# Design review: a minibinder for an Actinomycetes DUF2742 protein

A phenylalanine on a short helix, flanked by tryptophan-bearing loops, is the most distinctive residue of this site on the target, a DUF2742 domain-containing protein from Actinomycetes. Nearby helices mix aliphatic side chains with many acidic ones. Every structure and binding outcome described here was computed rather than measured.

Target sequence: MNRSAEETTYQAVMETRQWLIIDATIDNEVSTEAEEGDPRDVVHLGNSIRKAGWRQNPGWPRDLKGFESWPAPGQETTMTLNAAQWELVLSALVRWSAVSASLGDAESAADAEQDRVIEALIRRQLAEQGWSAA

Starting 72-residue minibinder: MITAEEILERDARHRERVGLPPNEFAERVAEAIERSPEAKARFVADYERQRSHLGLPFFKSRLMLRVLEDLR

Each step mutated the running best binder, and its mutations were carried forward only where stated.

## Step 1: F58M and R62M

The F58M/R62M variant's predicted affinity for the target decreased. On binder helix 4, Arg62 had formed salt bridges with target Asp111 and Asp115, whereas the neutral Met62 only rested against target Ala24. In the preceding loop, Met58 retained contact with target Thr32 and added Glu35, making the lost charge pairing the likelier cause.

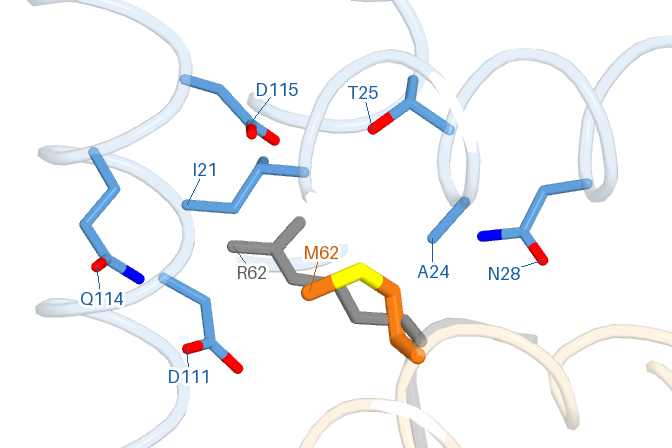
R62M, with the old side chain gray, the new one orange and target residues, including Ile21, Ala24, Asp111 and Asp115, blue. Throughout, dashed lines are the polar contacts of just the one model drawn; the text goes by what most predictions agree on, which may be fewer bonds.

## Step 2: R49E, K60H and L71R

The modelled interaction between the target and the R49E/K60H/L71R variant suffered badly. On binder helix 3, Glu49 replaced a salt bridge to target Asp105 with a probably repulsive pairing of acids. On helix 4, Arg71 gave up leucine's hydrophobic contact with target Leu64. Binder loop position 60 only grazed target Asn28, before and after.

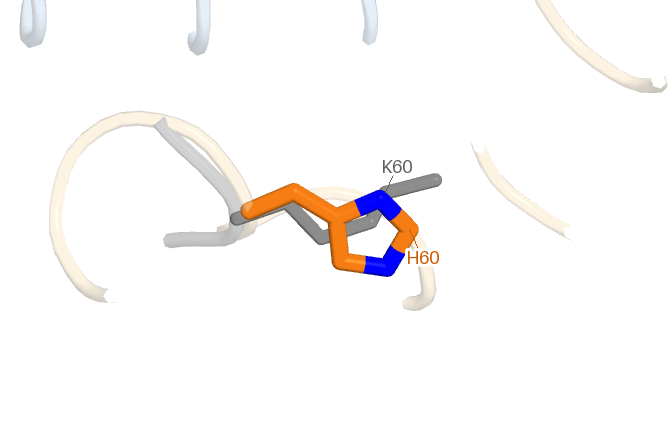
K60H, with no target residue near enough to be drawn.

## Step 3: H53Y and R66K

H53Y with R66K was expected to leave binding about as it was, and the running best stayed. Binder Lys66 preserved the salt bridges to target Glu107 and Asp111, suggesting that either cation served there. On helix 3, Tyr53 stayed against target Leu103 but lost histidine's hydrogen bond to the target's Ser102 backbone.

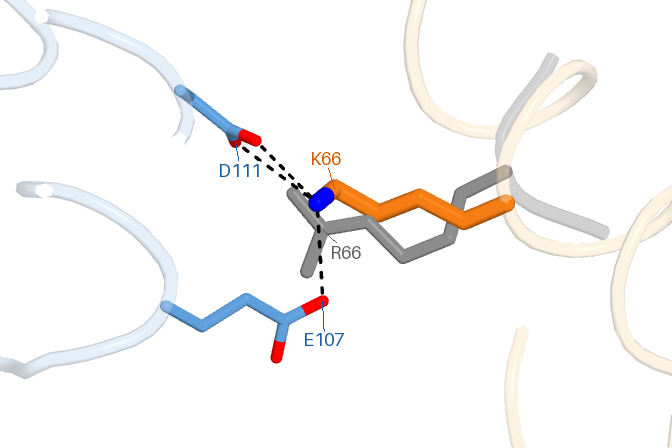
R66K beside target Glu107 and Asp111.

## Step 4: H14Y and R49L

Under H14Y and R49L, interaction with the target was predicted to be strongly disfavoured. On binder helix 1, Tyr14 hydrogen-bonded to the backbone of target Ser31 instead of to Glu35, which also lost its salt bridge with binder Arg17. Binder Leu49 could not pair with target Asp105, so both replacements of Arg49 had removed that attraction.

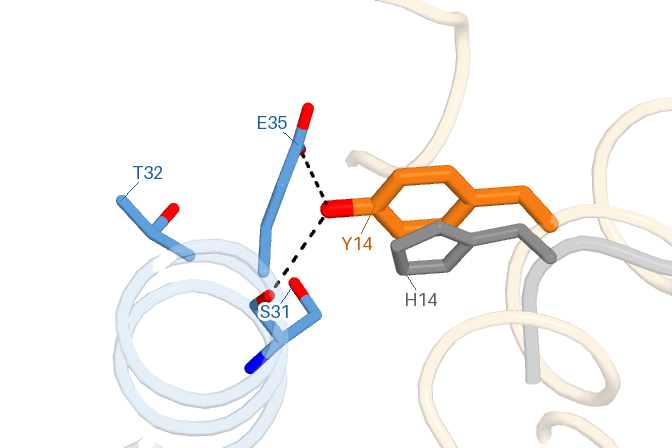
H14Y with target Ser31, Thr32 and Glu35.

## Step 5: F58L and R62H

The F58L/R62H variant's computed affinity fell. Binder His62 hydrogen-bonded to target Asp115 and the Asp111 backbone, but a largely neutral ring probably could not replace arginine's charge. Binder Leu58 lost the contact with target Thr32, and binder Ser61 let go of target Asp27.

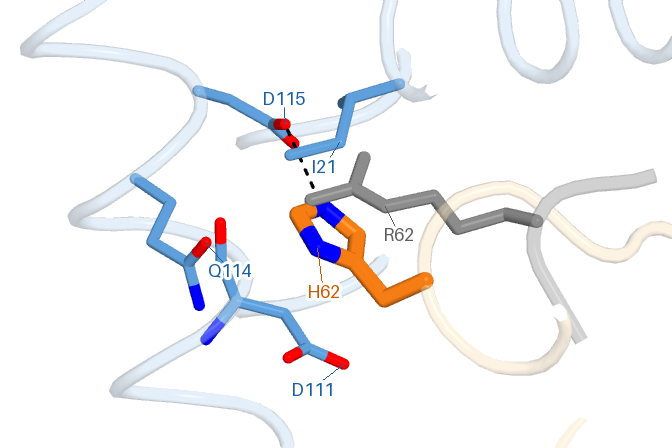
R62H with target Ile21, Asp111, Gln114 and Asp115, the old binder laid onto the new pose.

## Step 6: L54F and L65K

The predicted interaction between the target and the L54F/L65K variant suffered greatly. Leu65, on binder helix 4, had covered target Leu20, Ile21 and Ala24. Lysine retained only Leu20, and its charge plausibly suited this nonpolar patch poorly. Binder Arg62 also lost target Asp111, while Phe54 on helix 3 kept leucine's target partners, Val99 and Leu103.

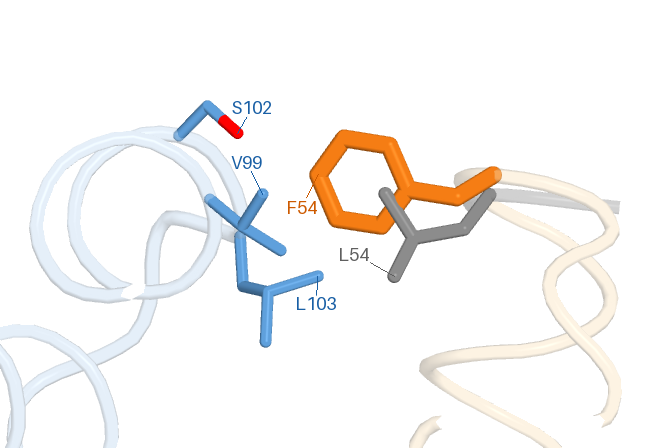
L54F with target Val99, Ser102 and Leu103.

## Step 7: D46N and R72E

D46N with R72E was expected to weaken binding sharply. The binder's terminal Arg72 had hydrogen-bonded to the backbone of target Phe67 and Trp70. Glutamate, unable to donate such bonds, paired with target Arg17 instead. Asn46 on binder helix 3 removed a like charge near target Glu107, but the better charge matching apparently did not offset the losses, which included binder Leu68's contact with target Phe67.

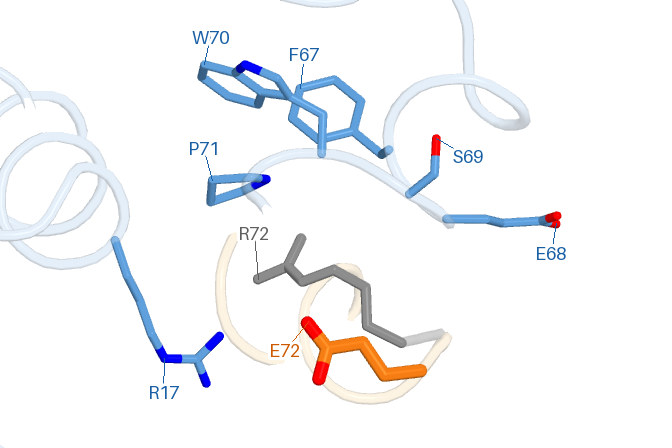
R72E with target Arg17 and the stretch from Phe67 to Pro71.

## Step 8: E31W and R72E

Under E31W and R72E, the modelled interaction was disfavoured. Binder Glu72 again lost the backbone bonds, this time finding no lasting partner. On helix 2, Trp31 lay against target Leu64 and Glu68, while binder Ala32 and Arg35 lost their contacts there, perhaps displaced by the large ring.

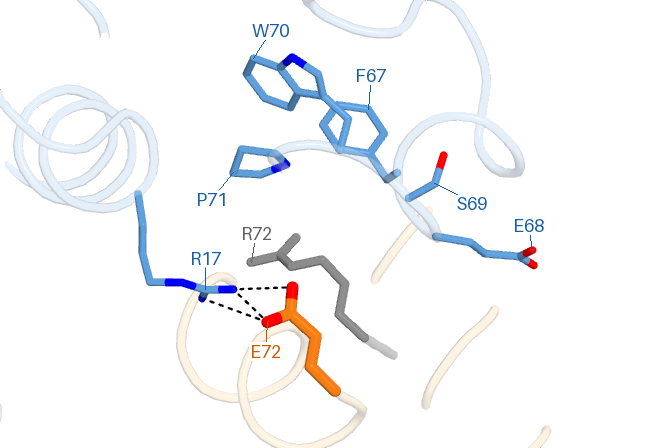
R72E near target Arg17, Phe67 and Trp70.

## Step 9: R28E and L68Y

The R28E/L68Y variant's predicted affinity dropped steeply. On binder helix 2, Arg28 had hydrogen-bonded to the backbone of target Arg62 and touched Phe67. Glutamate did neither and placed an acid against target Asp63. On helix 4, Tyr68 kept target Phe67 and reached Leu64, which binder Arg35 no longer touched. Either mutation could have been responsible.

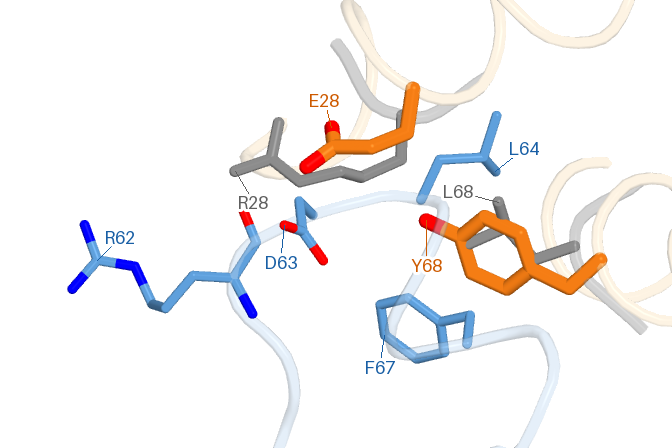
R28E and L68Y with target Arg62, Asp63, Leu64 and Phe67.

## Step 10: N23Y and L56S

The computed interaction between the target and the N23Y/L56S variant benefited, and both loop mutations entered the running best. Binder Asn23 had brushed target Asp27, and the larger tyrosine also skimmed Asp23, Ala24 and Arg50. Binder position 56 had no lasting contact in either form. Some contacts elsewhere disappeared, so the interface offered no clear explanation for the gain.

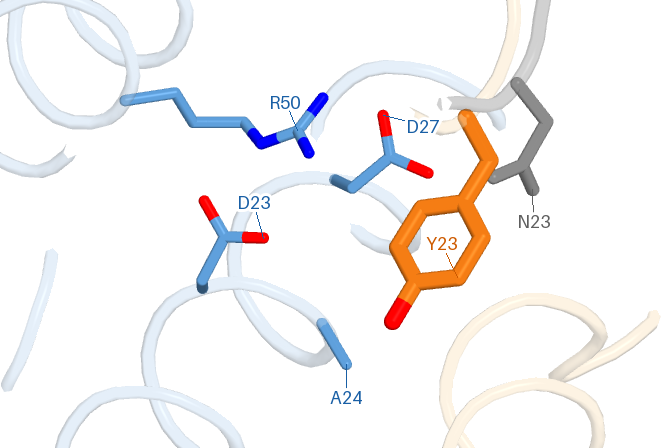
N23Y with target Asp23, Ala24, Asp27 and Arg50.

## Step 11: V18M and L68W

V18M with L68W was expected to weaken binding greatly. On binder helix 1, Met18 met target Ala34 as valine had, while binder Trp68 kept target Phe67 and added Glu68. However, binder Glu24 lost its hold on target Arg50 and Trp54, so the added bulk may have disturbed the fit elsewhere.

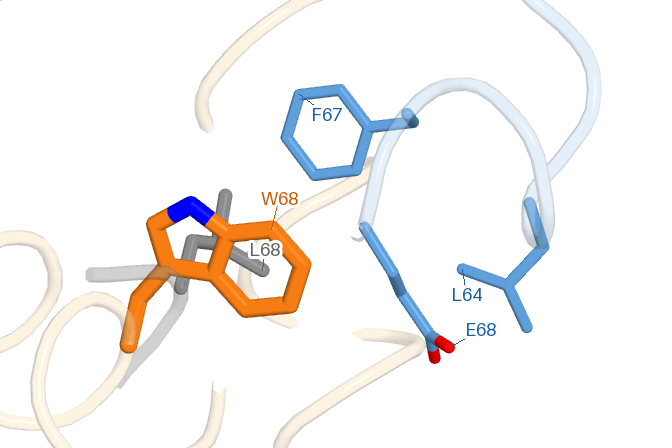
L68W with target Leu64, Phe67 and Glu68.

## Step 12: R42K and F59P

Under R42K and F59P, interaction with the target was predicted to be favoured, and the variant became the running best. Lys42 on binder helix 3 conserved the salt bridge to target Glu107. Binder Pro59 kept phenylalanine's contact with target Trp96 and added Asn28. Proline may have stiffened the loop before helix 4, though neither mutation was tested alone.

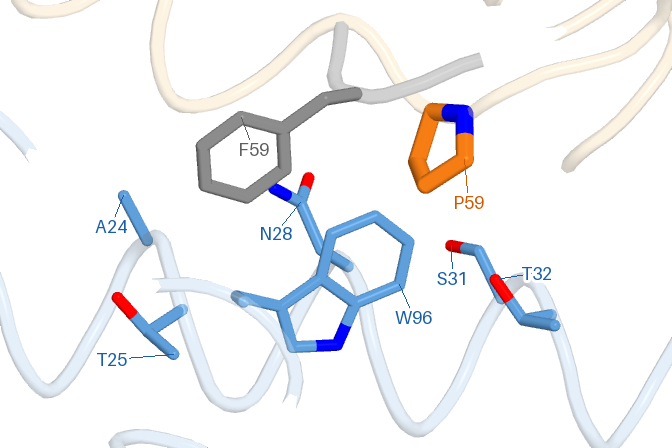
F59P among target residues including Asn28, Ser31 and Trp96.

## Step 13: R62I and L68W

The R62I/L68W variant's modelled affinity decreased. Like methionine earlier, binder Ile62 touched target Ala24 and forfeited both the Ile21 contact and the Asp111 salt bridge. Binder Trp68 remained against target Phe67. The result again suggested a need for positive charge at position 62, although tryptophan may have shared the blame.

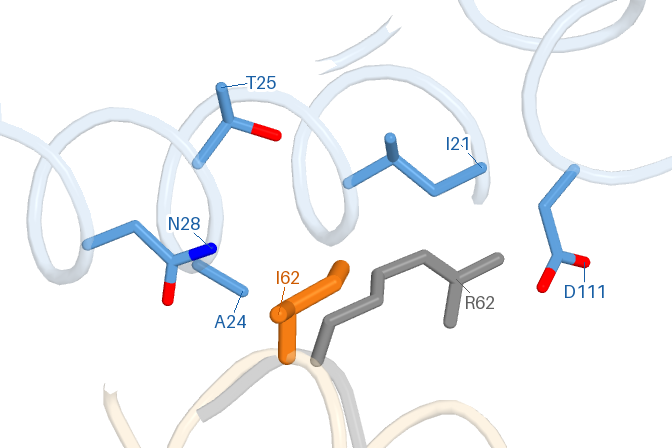
R62I with target Ile21, Ala24, Thr25, Asn28 and Asp111.

## Step 14: A32F and K42H

The predicted interaction between the target and the A32F/K42H variant suffered severely. Ala32 on binder helix 2 had fitted against target Leu64, whereas phenylalanine, perhaps too large for that space, met target Glu68 instead. Binder His42 lost the salt bridge to target Glu107, and binder Glu24 again parted from target Arg50.

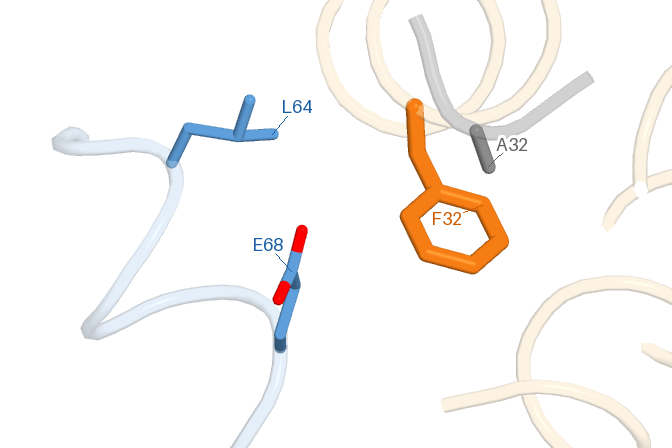
A32F beside target Leu64 and Glu68.

## Step 15: R28I, Q50E and K60P

Together, R28I, Q50E and K60P were expected to improve binding, and all joined the running best. Binder Ile28 gave up arginine's backbone hydrogen bond and lay along target Pro61 through Leu64, where a branched hydrophobe may have fitted more snugly. On helix 3, Glu50 stayed against target Leu103 while binder His53 gained hydrogen bonding to target Ser102. Binder Pro60 made no persistent contact. The credit could not be divided.

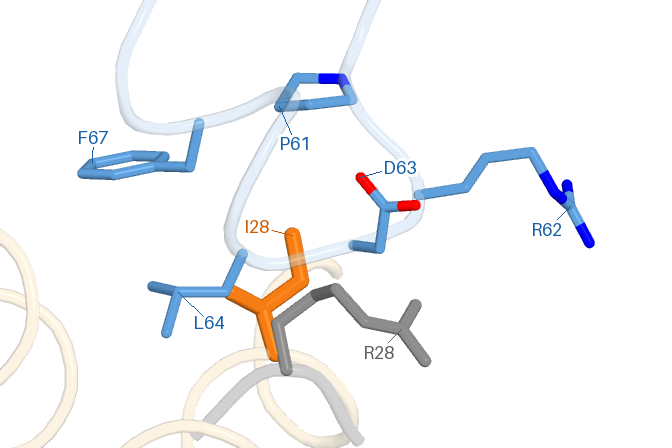
R28I with target Pro61, Arg62, Asp63, Leu64 and Phe67.

## Step 16: H14T, R35W and D70R

Under H14T, R35W and D70R, the computed interaction was strongly disfavoured. Previously, binder His14 had hydrogen-bonded to target Ser31 and Glu35, Arg35 on helix 2 had grazed target Leu64, and Asp70 on helix 4 had sat near target Glu107. The variant could not be placed reliably on the target, so no new contacts could explain the result.

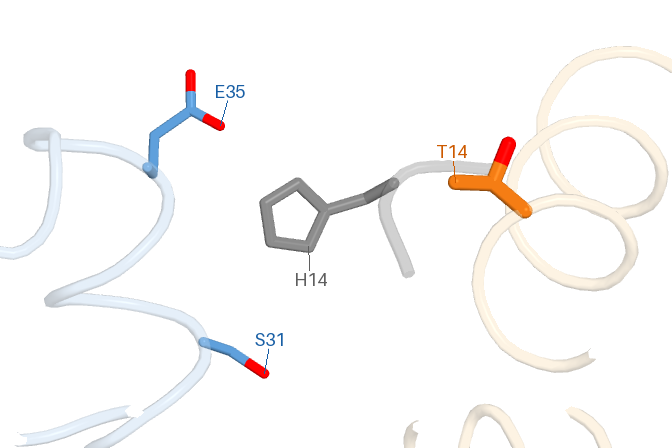
H14T with target Ser31 and Glu35, the variant laid onto the earlier design's pose.

## Step 17: R15Y, E24P and E69R

The R15Y/E24P/E69R variant's predicted affinity declined. On binder helix 1, Tyr15 replaced a salt bridge to target Asp27 with a hydrogen bond. In the following loop, Pro24 kept target Trp60 but lost the pairing with Arg50. On helix 4, Arg69 switched target partners from Arg17 to Asp111. Weaker charge pairing overall was a plausible cause.

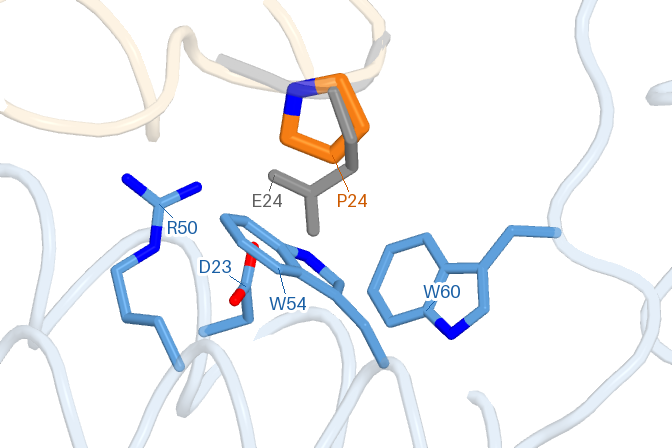
E24P with target Asp23, Arg50, Trp54 and Trp60.

## Step 18: G19L and L20V

The modelled interaction between the target and the G19L/L20V variant suffered heavily. In the loop after binder helix 1, Leu19 reached target Asn47, where glycine had made no stable contact, but the shorter Val20 lost target Val30 and Ser31. The binder shifted on the target, possibly because this loop needed glycine's flexibility, leucine's reach or both.

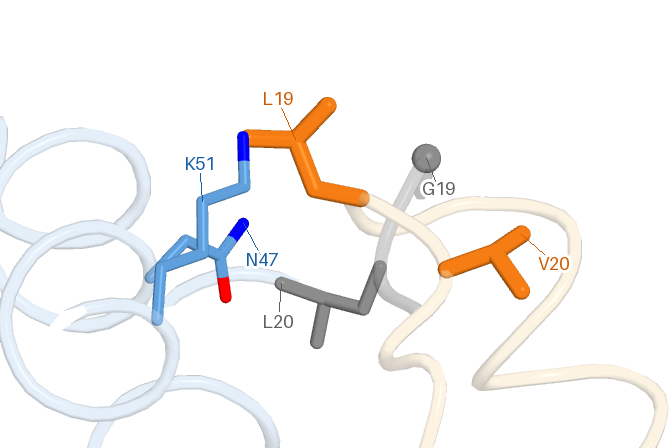
G19L and L20V with target Asn47 and Lys51, the old binder laid onto the new pose.

## What the target wants from a binder

The best design came from step 15 and was predicted to bind far better than the start. It carried N23Y, R28I, R42K, Q50E, L56S, F59P and K60P.

Final sequence: MITAEEILERDARHRERVGLPPYEFAEIVAEAIERSPEAKAKFVADYERERSHLGSPFPPSRLMLRVLEDLR

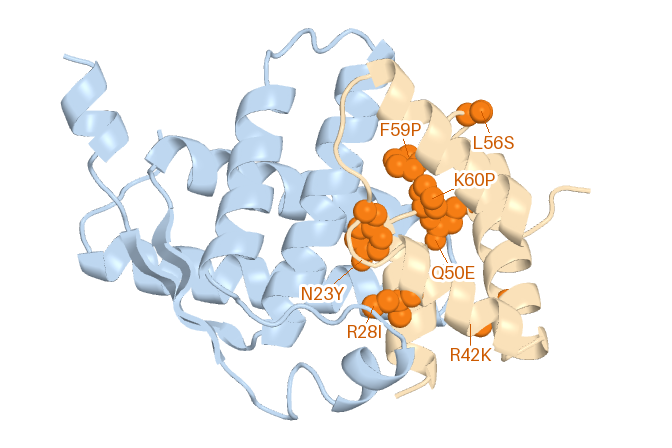
The final complex, with the target pale blue, the binder pale orange and side chains that differ from the start as orange spheres.

Because mutations always came in groups, each positional preference is an inference. The predictions favoured cations facing the target's acids: binder Lys42, Arg62 and Arg66 near target Glu107, Asp111 and Asp115, and binder Arg15 opposite target Asp27. Lysine and arginine both appeared acceptable at positions 42 and 66. The predictions also favoured keeping binder His14 for target Glu35, binder Glu24 for target Arg50, and binder Arg49, although its bridge to target Asp105 was absent from the final model.

On nonpolar surfaces, the predictions favoured modest aliphatic side chains: binder Leu65 on target Leu20, Ile21 and Ala24, binder Leu68 on target Phe67, binder Ile28 and Ala32 around target Leu64, and binder Leu20 on target Val30. Tyr23, Pro59 and Pro60 in the binder's loops accompanied predicted gains.

The binder changes to avoid, on these predictions, were loss of charge at 42, 49 or 62, lysine at 65, glutamate at 28 or 72, large aromatics at 31, 32 or 68, and joint replacement of Gly19 and Leu20.